User: The target is a bacterial DUF2787 family protein.

Target sequence: MKPQTLTITAPYSPVSQKLKSLLINKIETFRKQNPTKRECESLTINFRDTTYSADAGGYHPVEIMLLKEQESQYQIQYLTDFTYMGNVYPELERNVDFDIANGQAFIAPMGWQSCHDKSIVEFYSLWESNFLAYLQMGAYDEIKISIS

Starting minibinder: LKSKKEVFEEAFELVDEAEERGIITEEEAEEFREALRRVREEGDYGEVLELMKEHSEKAKAAGDEDSEKTISFLLKLFLVLQGLELPDENQ

Co-folded model of the target and the binder:
């Protein structure tokens, strides 16, 4: 019998089908490799460029969290990246956080605002387009799924 | 990844375009250019991030159509400083 097709929803219309399809592929692979972990209610996917540092630069780490809504359906809760932007003590800090489940977006120089504002929708689409390009070119040498 | 040279060339172009279109004043544009030069020379993003914060707070308080143009400029500048690509100019 064919396994049931995974679907991903997002409470934010700018989220592309290309992103959803890539996440489906990652989750399917994870579930095949971890069949005893199908009862988890959340998945967190971390995308890392392990050479990224304050000195060398590189690709910002990205974290995407999804909640299970039904056996084969997950909903994206947030998409976040982190950066080294501080001068005195360069630490990895939240750079952008699209908290779409709560209708908010954090952008480091601007703080929290509605993710539904026209300018934020445009910003999300640009951010997503770049993330997908980086993912496709192999910029993230470490992609891990954590459950809870 | 974009080179440091490419990042700053694009950042200065955004500032120039924003000034030309009246989104920011000549004085404001020069403040951004000065801050960008310090980032390029010293790697210290503090001043440019503070300018972005100040302009975004003013724009949010005003909440009019011109303020949306300001927010859009700030977000694009922030993206470019991260080394990210902006969309094709055909839009």
């Amino acid at each position: 019998m064919k396994p049931q097709t995974l679907t991903i929803t997002a409470p934010y219309s700018p989220v592309s089908q290309k992103l959803k399809s890539l996440l489906i592929n990652k989750i399917e692979t994870f579930r095949k490799q971890n069949p005893t972990k199908r009862e988890c209610e959340s998945l967190t996917i971390n995308f890392r460029d392990t050479t990224y540092s304050a000195d060398a630069g590189g690709y910002h780490p990205v974290e995407i969290m999804l909640l299970k809504e039904q056996e084969s359906q997950y909903q994206i809760q947030y998409l976040t990246d982190f950066t080294y932007m501080g001068n005195v003590y360069p630490e990895l800090e939240r750079n952008v956080d699209f908290d779409i489940a709560n209708g908010q977006a954090f952008i480091a120089p601007m703080g929290w605002q509605s993710c539904h504002d026209k300018s934020i929708v445009e910003f999300y689409s640009l951010w997503e387009s770049n993330f997908l390009a980086y993912l496709q070119m192999g910029a993230y040498d470490e992609i891990k799924i954590s459950i809870s | 990844l974009k080179s440091k040279k490419e990042v700053f060339e694009e950042a200065f172009e955004l500032v120039d375009e924003a000034e030309e279109r009246g989104i920011i004043t000549e004085e404001e544009a020069e403040e951004f250019r000065e801050a960008l030069r310090r980032v390029r020379e010293e790697g210290d993003y503090g001043e440019v991030l503070e300018l972005m914060k100040e302009h975004s707070e003013k724009a949010k308080a005003a909440g009019d159509e011109d303020s949306e143009k300001t927010i859009s400029f700030l977000l694009k500048l922030f993206l470019v400083l991260q080394g990210l690509e902006l969309p094709d100019e055909n839009q």

All structures and binding changes here are computational predictions, not measurements.

What does Q82→L/E85→L do in the binder's fourth helix?

Reply: This variant ranks lower than the start, which remains the current lead. Binder Q82 hydrogen-bonds to target H60 and N95, whereas leucine only grazes them. Position 85 trades its backbone hydrogen bond to target N130 for one to target G58. Losing the glutamine's bonds may be the cost, though neither substitution is isolated.

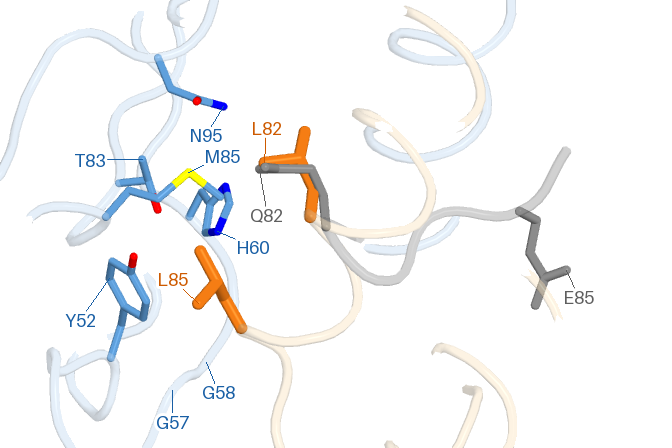
Q82→L/E85→L near target G58, H60 and N95, with old side chains gray (overlaid on the new pose), new ones orange and target residues blue. Each close-up shows one of several predicted models, with close polar atoms joined by dashes; only those that persist from model to model count as bonds in the text.

User: What about D44→E/L74→P?

Reply: Predicted affinity is far lower. Binder loop position 44 has no lasting target contact either way, and position 74 still meets target M110. Proline lacks a backbone NH, so it probably disturbs helix 4, where neighboring L75 loses contact with target I120.

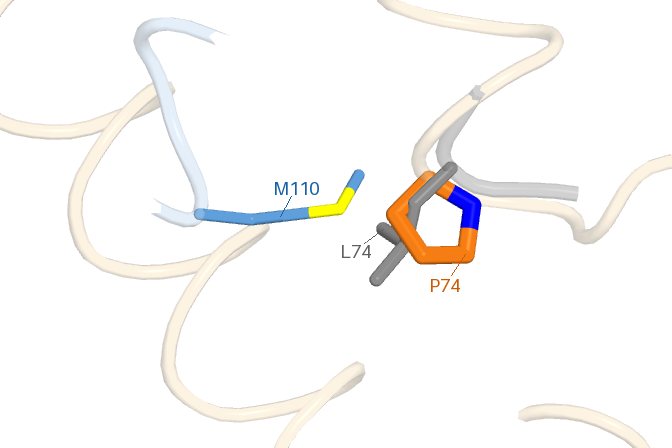
L74→P beside target M110.

User: And K60→N/L86→D?

Reply: The ranking hardly moves, so the current lead stays. In helix 3, N60 keeps lysine's hydrogen bond to target Q113 but loses the one to target M110's backbone. The pose shifts, yet binder loop residue 86 only skims the target, as either leucine or aspartate.

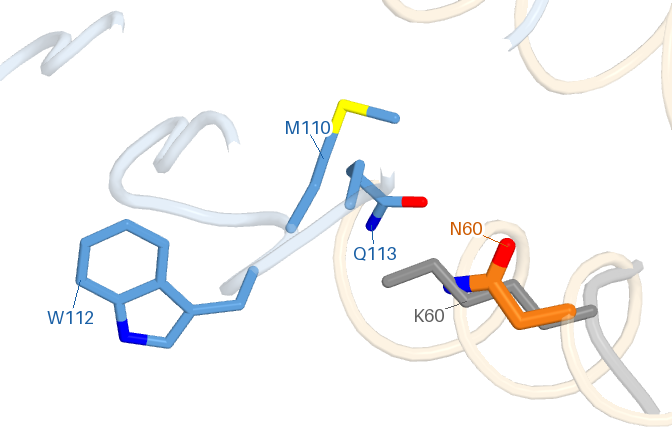
K60→N near target M110 and Q113.

User: How does L79→V/E85→R fare?

Reply: Predicted binding is about the same, and neither substitution is kept. In helix 4, valine preserves leucine's contacts with target F123 and L126, suggesting that a smaller hydrophobic group suffices. R85 exchanges the bond to target N130 for bonds to target G58, T83 and Y84, with no evident net benefit.

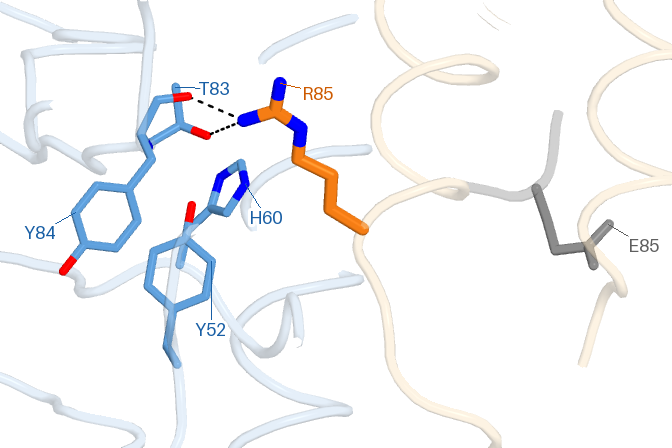
E85→R near target T83 and Y84, with the old binder overlaid on the new pose.

User: What happens with L74→K/F78→G?

Reply: This variant is predicted to bind far more weakly. In the current lead's helix 4, L74 rests against target M110, and F78 sits among target N95, I107, P109 and F123. The variant cannot be placed reliably, so its contacts are unknown. Removing the ring, adding a charge and loosening the helix with glycine could all contribute.

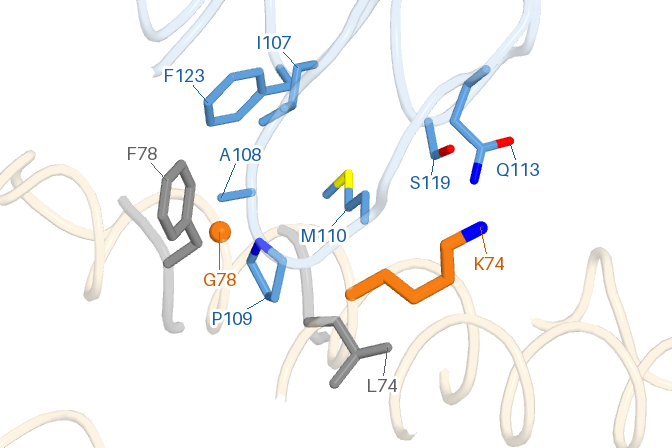
L74→K/F78→G with target I107, P109, M110 and F123.

User: And K60→R/L86→H?

Reply: The modelled interface improves, and this becomes the current lead. Binder L86 only brushes target L126, whereas H86 lies against target Y59 and Y134, whose rings plausibly suit histidine's. R60 keeps the hydrogen bond to target M110's backbone. The pose also shifts: binder L1 moves to target M137, and binder E68 bonds to target S119. This pair alone cannot show which substitution matters.

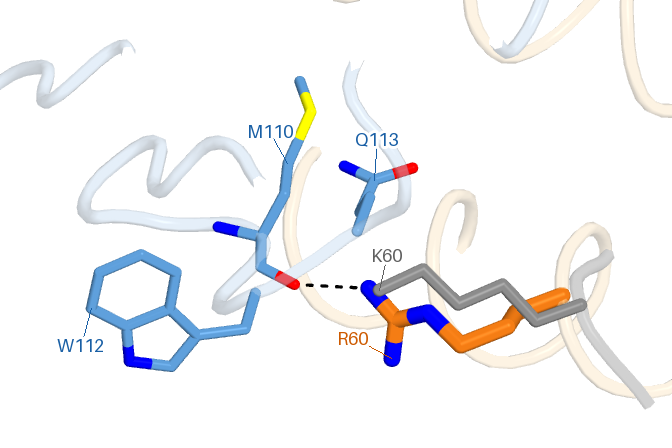
K60→R near target M110, W112 and Q113.

User: What does L49→K/L75→P do?

Reply: It ranks far lower. In helix 3, K49 loses leucine's contact with target P109. In helix 4, P75 still touches target I107, M110 and F123 but leaves target S119, while binder E68 and S72 lose hydrogen bonds to the target. Distortion of the helix by proline is a likely contributor.

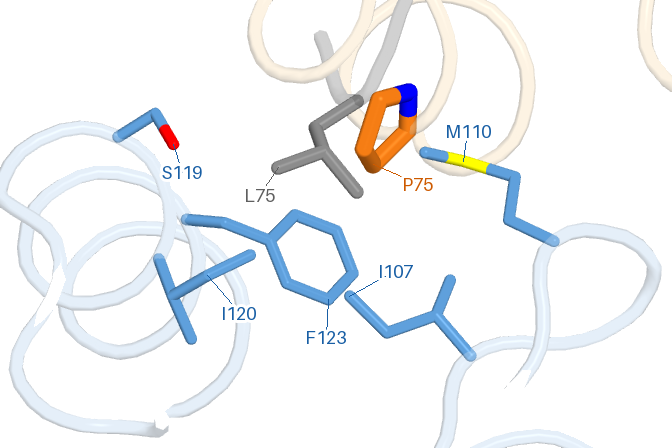
L75→P among target I107, M110, S119 and F123.

User: What about H86→I alone?

Reply: It is predicted to diminish binding. The binder's loop residue loses target Y59 and Y134 and finds no stable replacement, while binder L1 returns to target G58 and Y59. Hydrophobicity alone apparently cannot replace histidine's flat, polar ring.

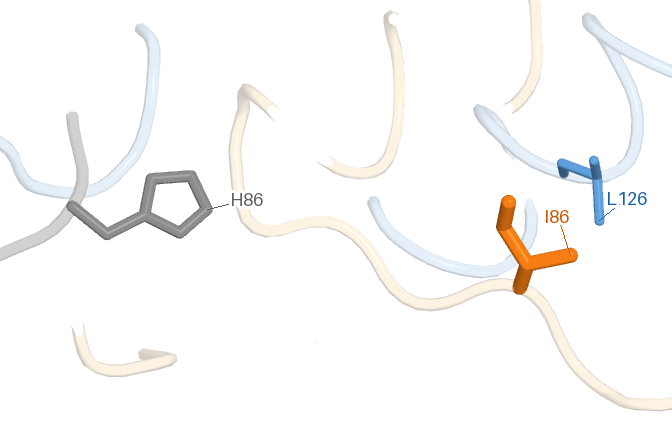
H86→I with target L126, the old binder overlaid on the new pose.

User: And R60→L/E68→K?

Reply: The modelled interface deteriorates. Leucine cannot make R60's side-chain hydrogen bond to target M110's backbone. In helix 4, K68 removes a like-charge pairing with target D117 but gives up glutamate's hydrogen bonds to target S119. Those bonds may be worth more than the charge relief, although the two substitutions are not separated.

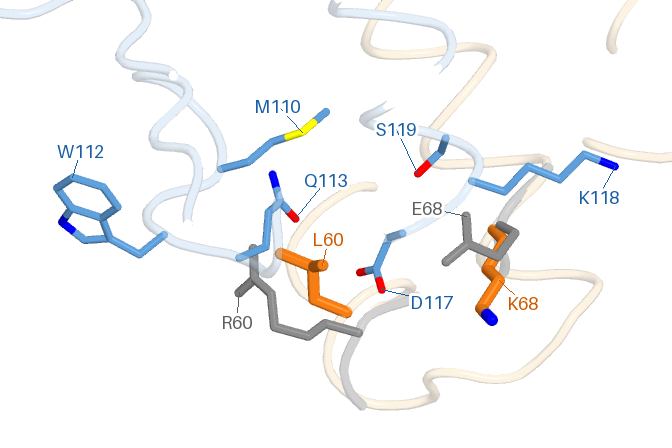
R60→L/E68→K near target M110, D117 and S119.

User: How does Q82→T compare?

Reply: It ranks about level with the current lead and is not kept. The shorter threonine scarcely reaches target H60, losing glutamine's hydrogen bond. New contacts elsewhere, including binder F78 with target N95 and binder E85 with target Y52, may compensate.

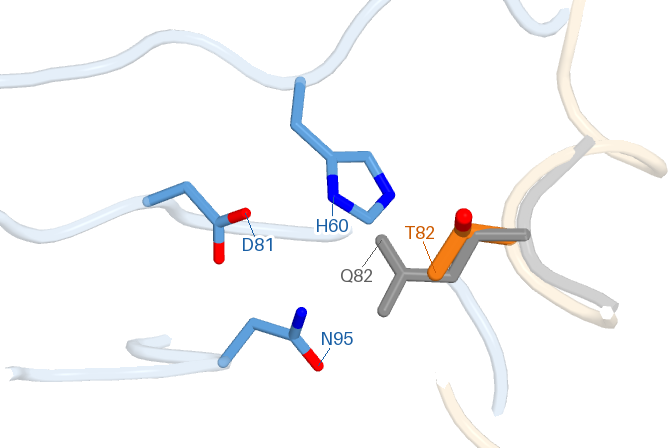
Q82→T near target H60, D81 and N95.

User: What about M52→W/R60→A in helix 3?

Reply: Predicted affinity is essentially unchanged, so the current lead stands. Tryptophan meets target P109 as methionine does, while A60 no longer engages the target. Unless tryptophan offsets a loss, arginine's hydrogen bond seems dispensable, which points toward E68→K as the liability in the earlier pair.

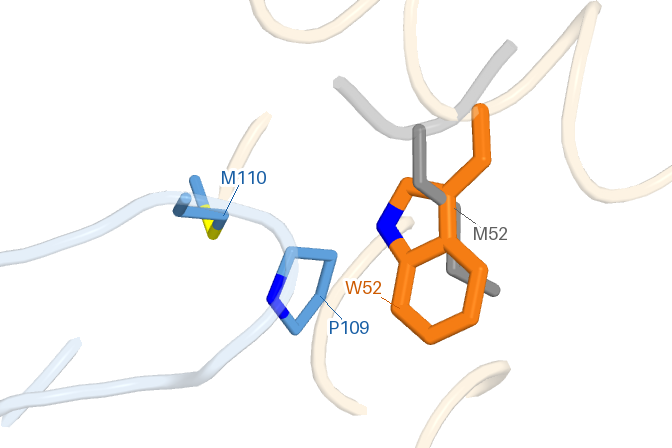
M52→W beside target P109 and M110.

User: And M52→I?

Reply: This variant is predicted to bind more tightly and becomes the current lead. Isoleucine retains the contact with target P109, and neighboring binder K53 now joins it. A compact, branched side chain may seat helix 3 better than flexible methionine or bulky tryptophan, though the contacts explain little of the gain.

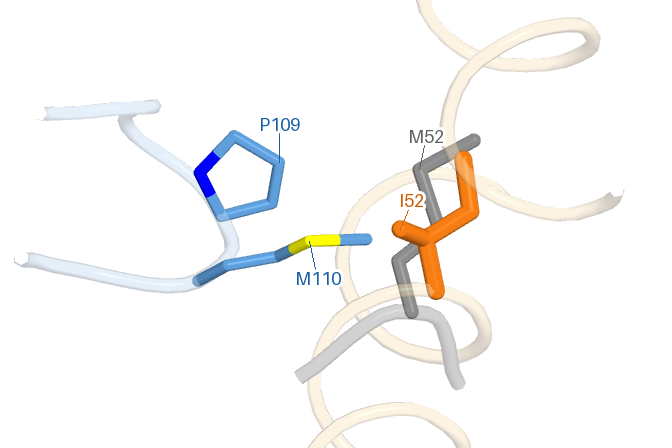
M52→I beside target P109 and M110.

User: What does the reversion H86→L do?

Reply: Predicted affinity is lower. Leucine leaves target Y59 and Y134 for a glancing contact with target L126, and binder L1 slips off target M137. Together with the isoleucine variant, this supports histidine as the useful half of K60→R/L86→H.

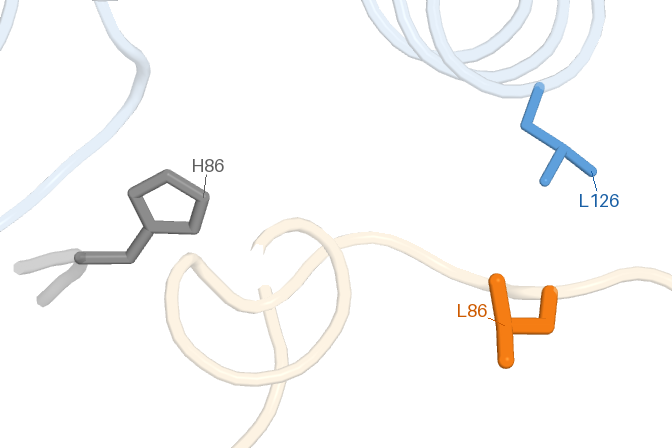
H86→L with target L126, the old binder overlaid on the new pose.

User: And the reversion R60→K?

Reply: It makes little difference to the ranking, so arginine stays. In the current lead, R60 hydrogen-bonds to target Q113 and forms a salt bridge with target D117. Lysine bonds to target Q113 and M110 without that bridge, again suggesting a tolerant position.

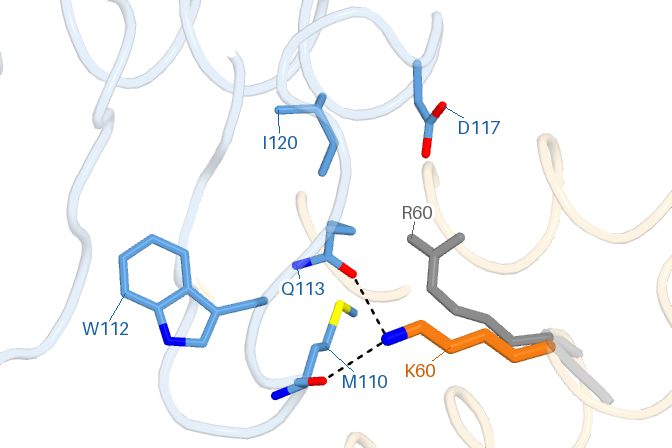
R60→K near target M110, Q113 and D117.

User: How does L1→A/F78→I fare?

Reply: It ranks lower. At the binder's N-terminus, alanine loses the contact with target M137. F78 spans target V96, I107, P109 and F123, whereas isoleucine reaches only target M110, and binder Q82 loses its hydrogen bonds too. The broad ring probably fills this hydrophobic patch better, but L1→A may share the cost.

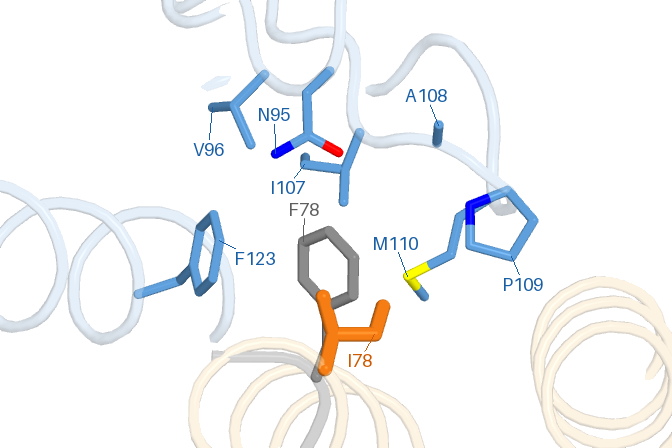
F78→I among target V96, I107, P109, M110 and F123.

User: What about L75→D/F78→L?

Reply: The modelled interface deteriorates sharply. Binder L75 contacts target I107, M110, S119 and F123, of which aspartate retains only F123. L78 lies against target P109 and M110, missing much of the ring's patch. Putting a charge in greasy surroundings while shrinking a nearby side chain is a plausible cause.

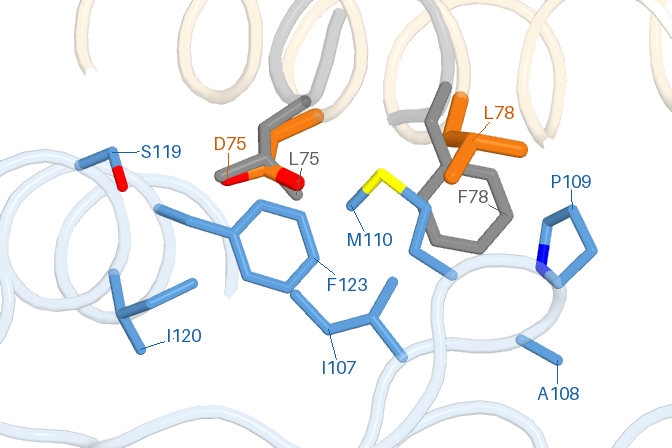
L75→D/F78→L near target I107, P109, M110 and F123.

User: And E68→D?

Reply: Predicted binding holds steady, and E68 stays. Aspartate keeps the hydrogen bonds to target S119's side chain and backbone, and no longer sits close to target D117. That fits the idea that these bonds matter more than the repulsion.

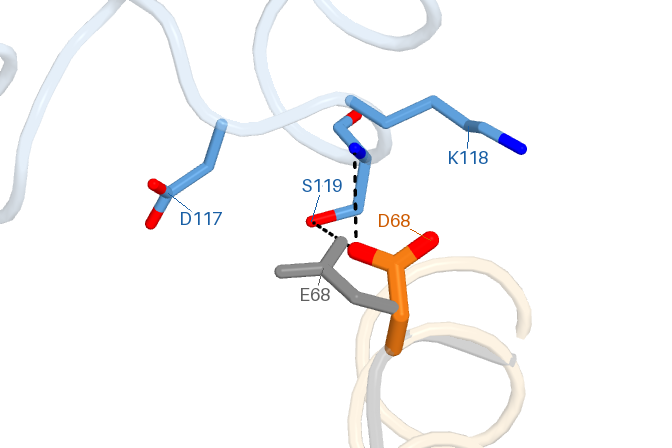
E68→D near target D117, K118 and S119.

User: What does L75→T/Q82→E do?

Reply: It ranks about the same and is not carried forward. T75 keeps contact with target M110 and F123 but loses target I107 and S119. E82 still bonds to target H60, but loses target N95 and sits near the like charge of target D81. Binder F78 also sheds contacts, while binder I52 gains target M110. The contacts do not explain why so many losses are tolerated.

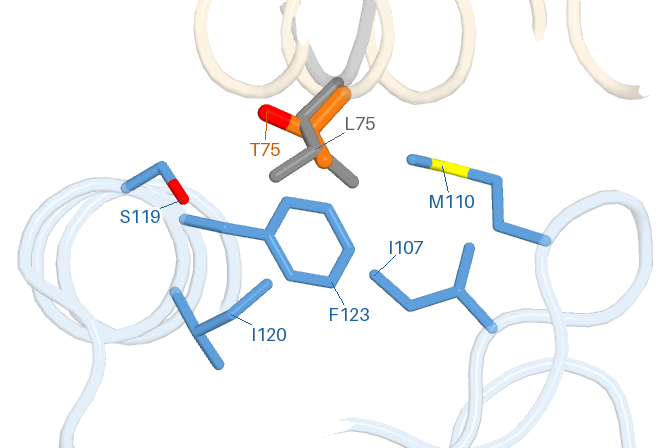
L75→T among target I107, M110, S119 and F123.

User: Which design ranks highest overall?

Reply: The one carrying M52→I/K60→R/L86→H. It ranks far higher than the start, and its interface is predicted with confidence.

Final sequence: LKSKKEVFEEAFELVDEAEERGIITEEEAEEFREALRRVREEGDYGEVLELIKEHSEKARAAGDEDSEKTISFLLKLFLVLQGLEHPDENQ

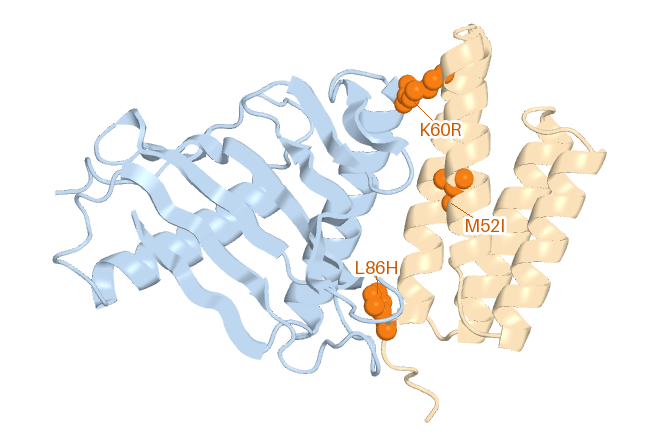
The final complex, with the target pale blue, the binder pale orange and the side chains of M52→I/K60→R/L86→H as orange spheres.

User: What does this target want from a binder?

Reply: The predictions favor an intact helix 4 laying hydrophobic side chains across target I107, P109, M110, F123 and L126. Binder L74, L75, F78 and L79 form that face, with phenylalanine apparently preferred at 78. Valine at 79 and threonine at 75 are tolerated in the pairs tried.

Around this core, they favor binder histidine 86 against target Y59 and Y134, isoleucine 52 against target P109, and a hydrogen-bond acceptor at 68 for target S119. Binder position 82 accepts several polar side chains near target H60, and position 60 is permissive.

They argue against leucine or isoleucine at binder position 86. On the less direct evidence of paired substitutions, they also disfavor proline or glycine within helix 4, charges at 74 or 75, and lysine at 68.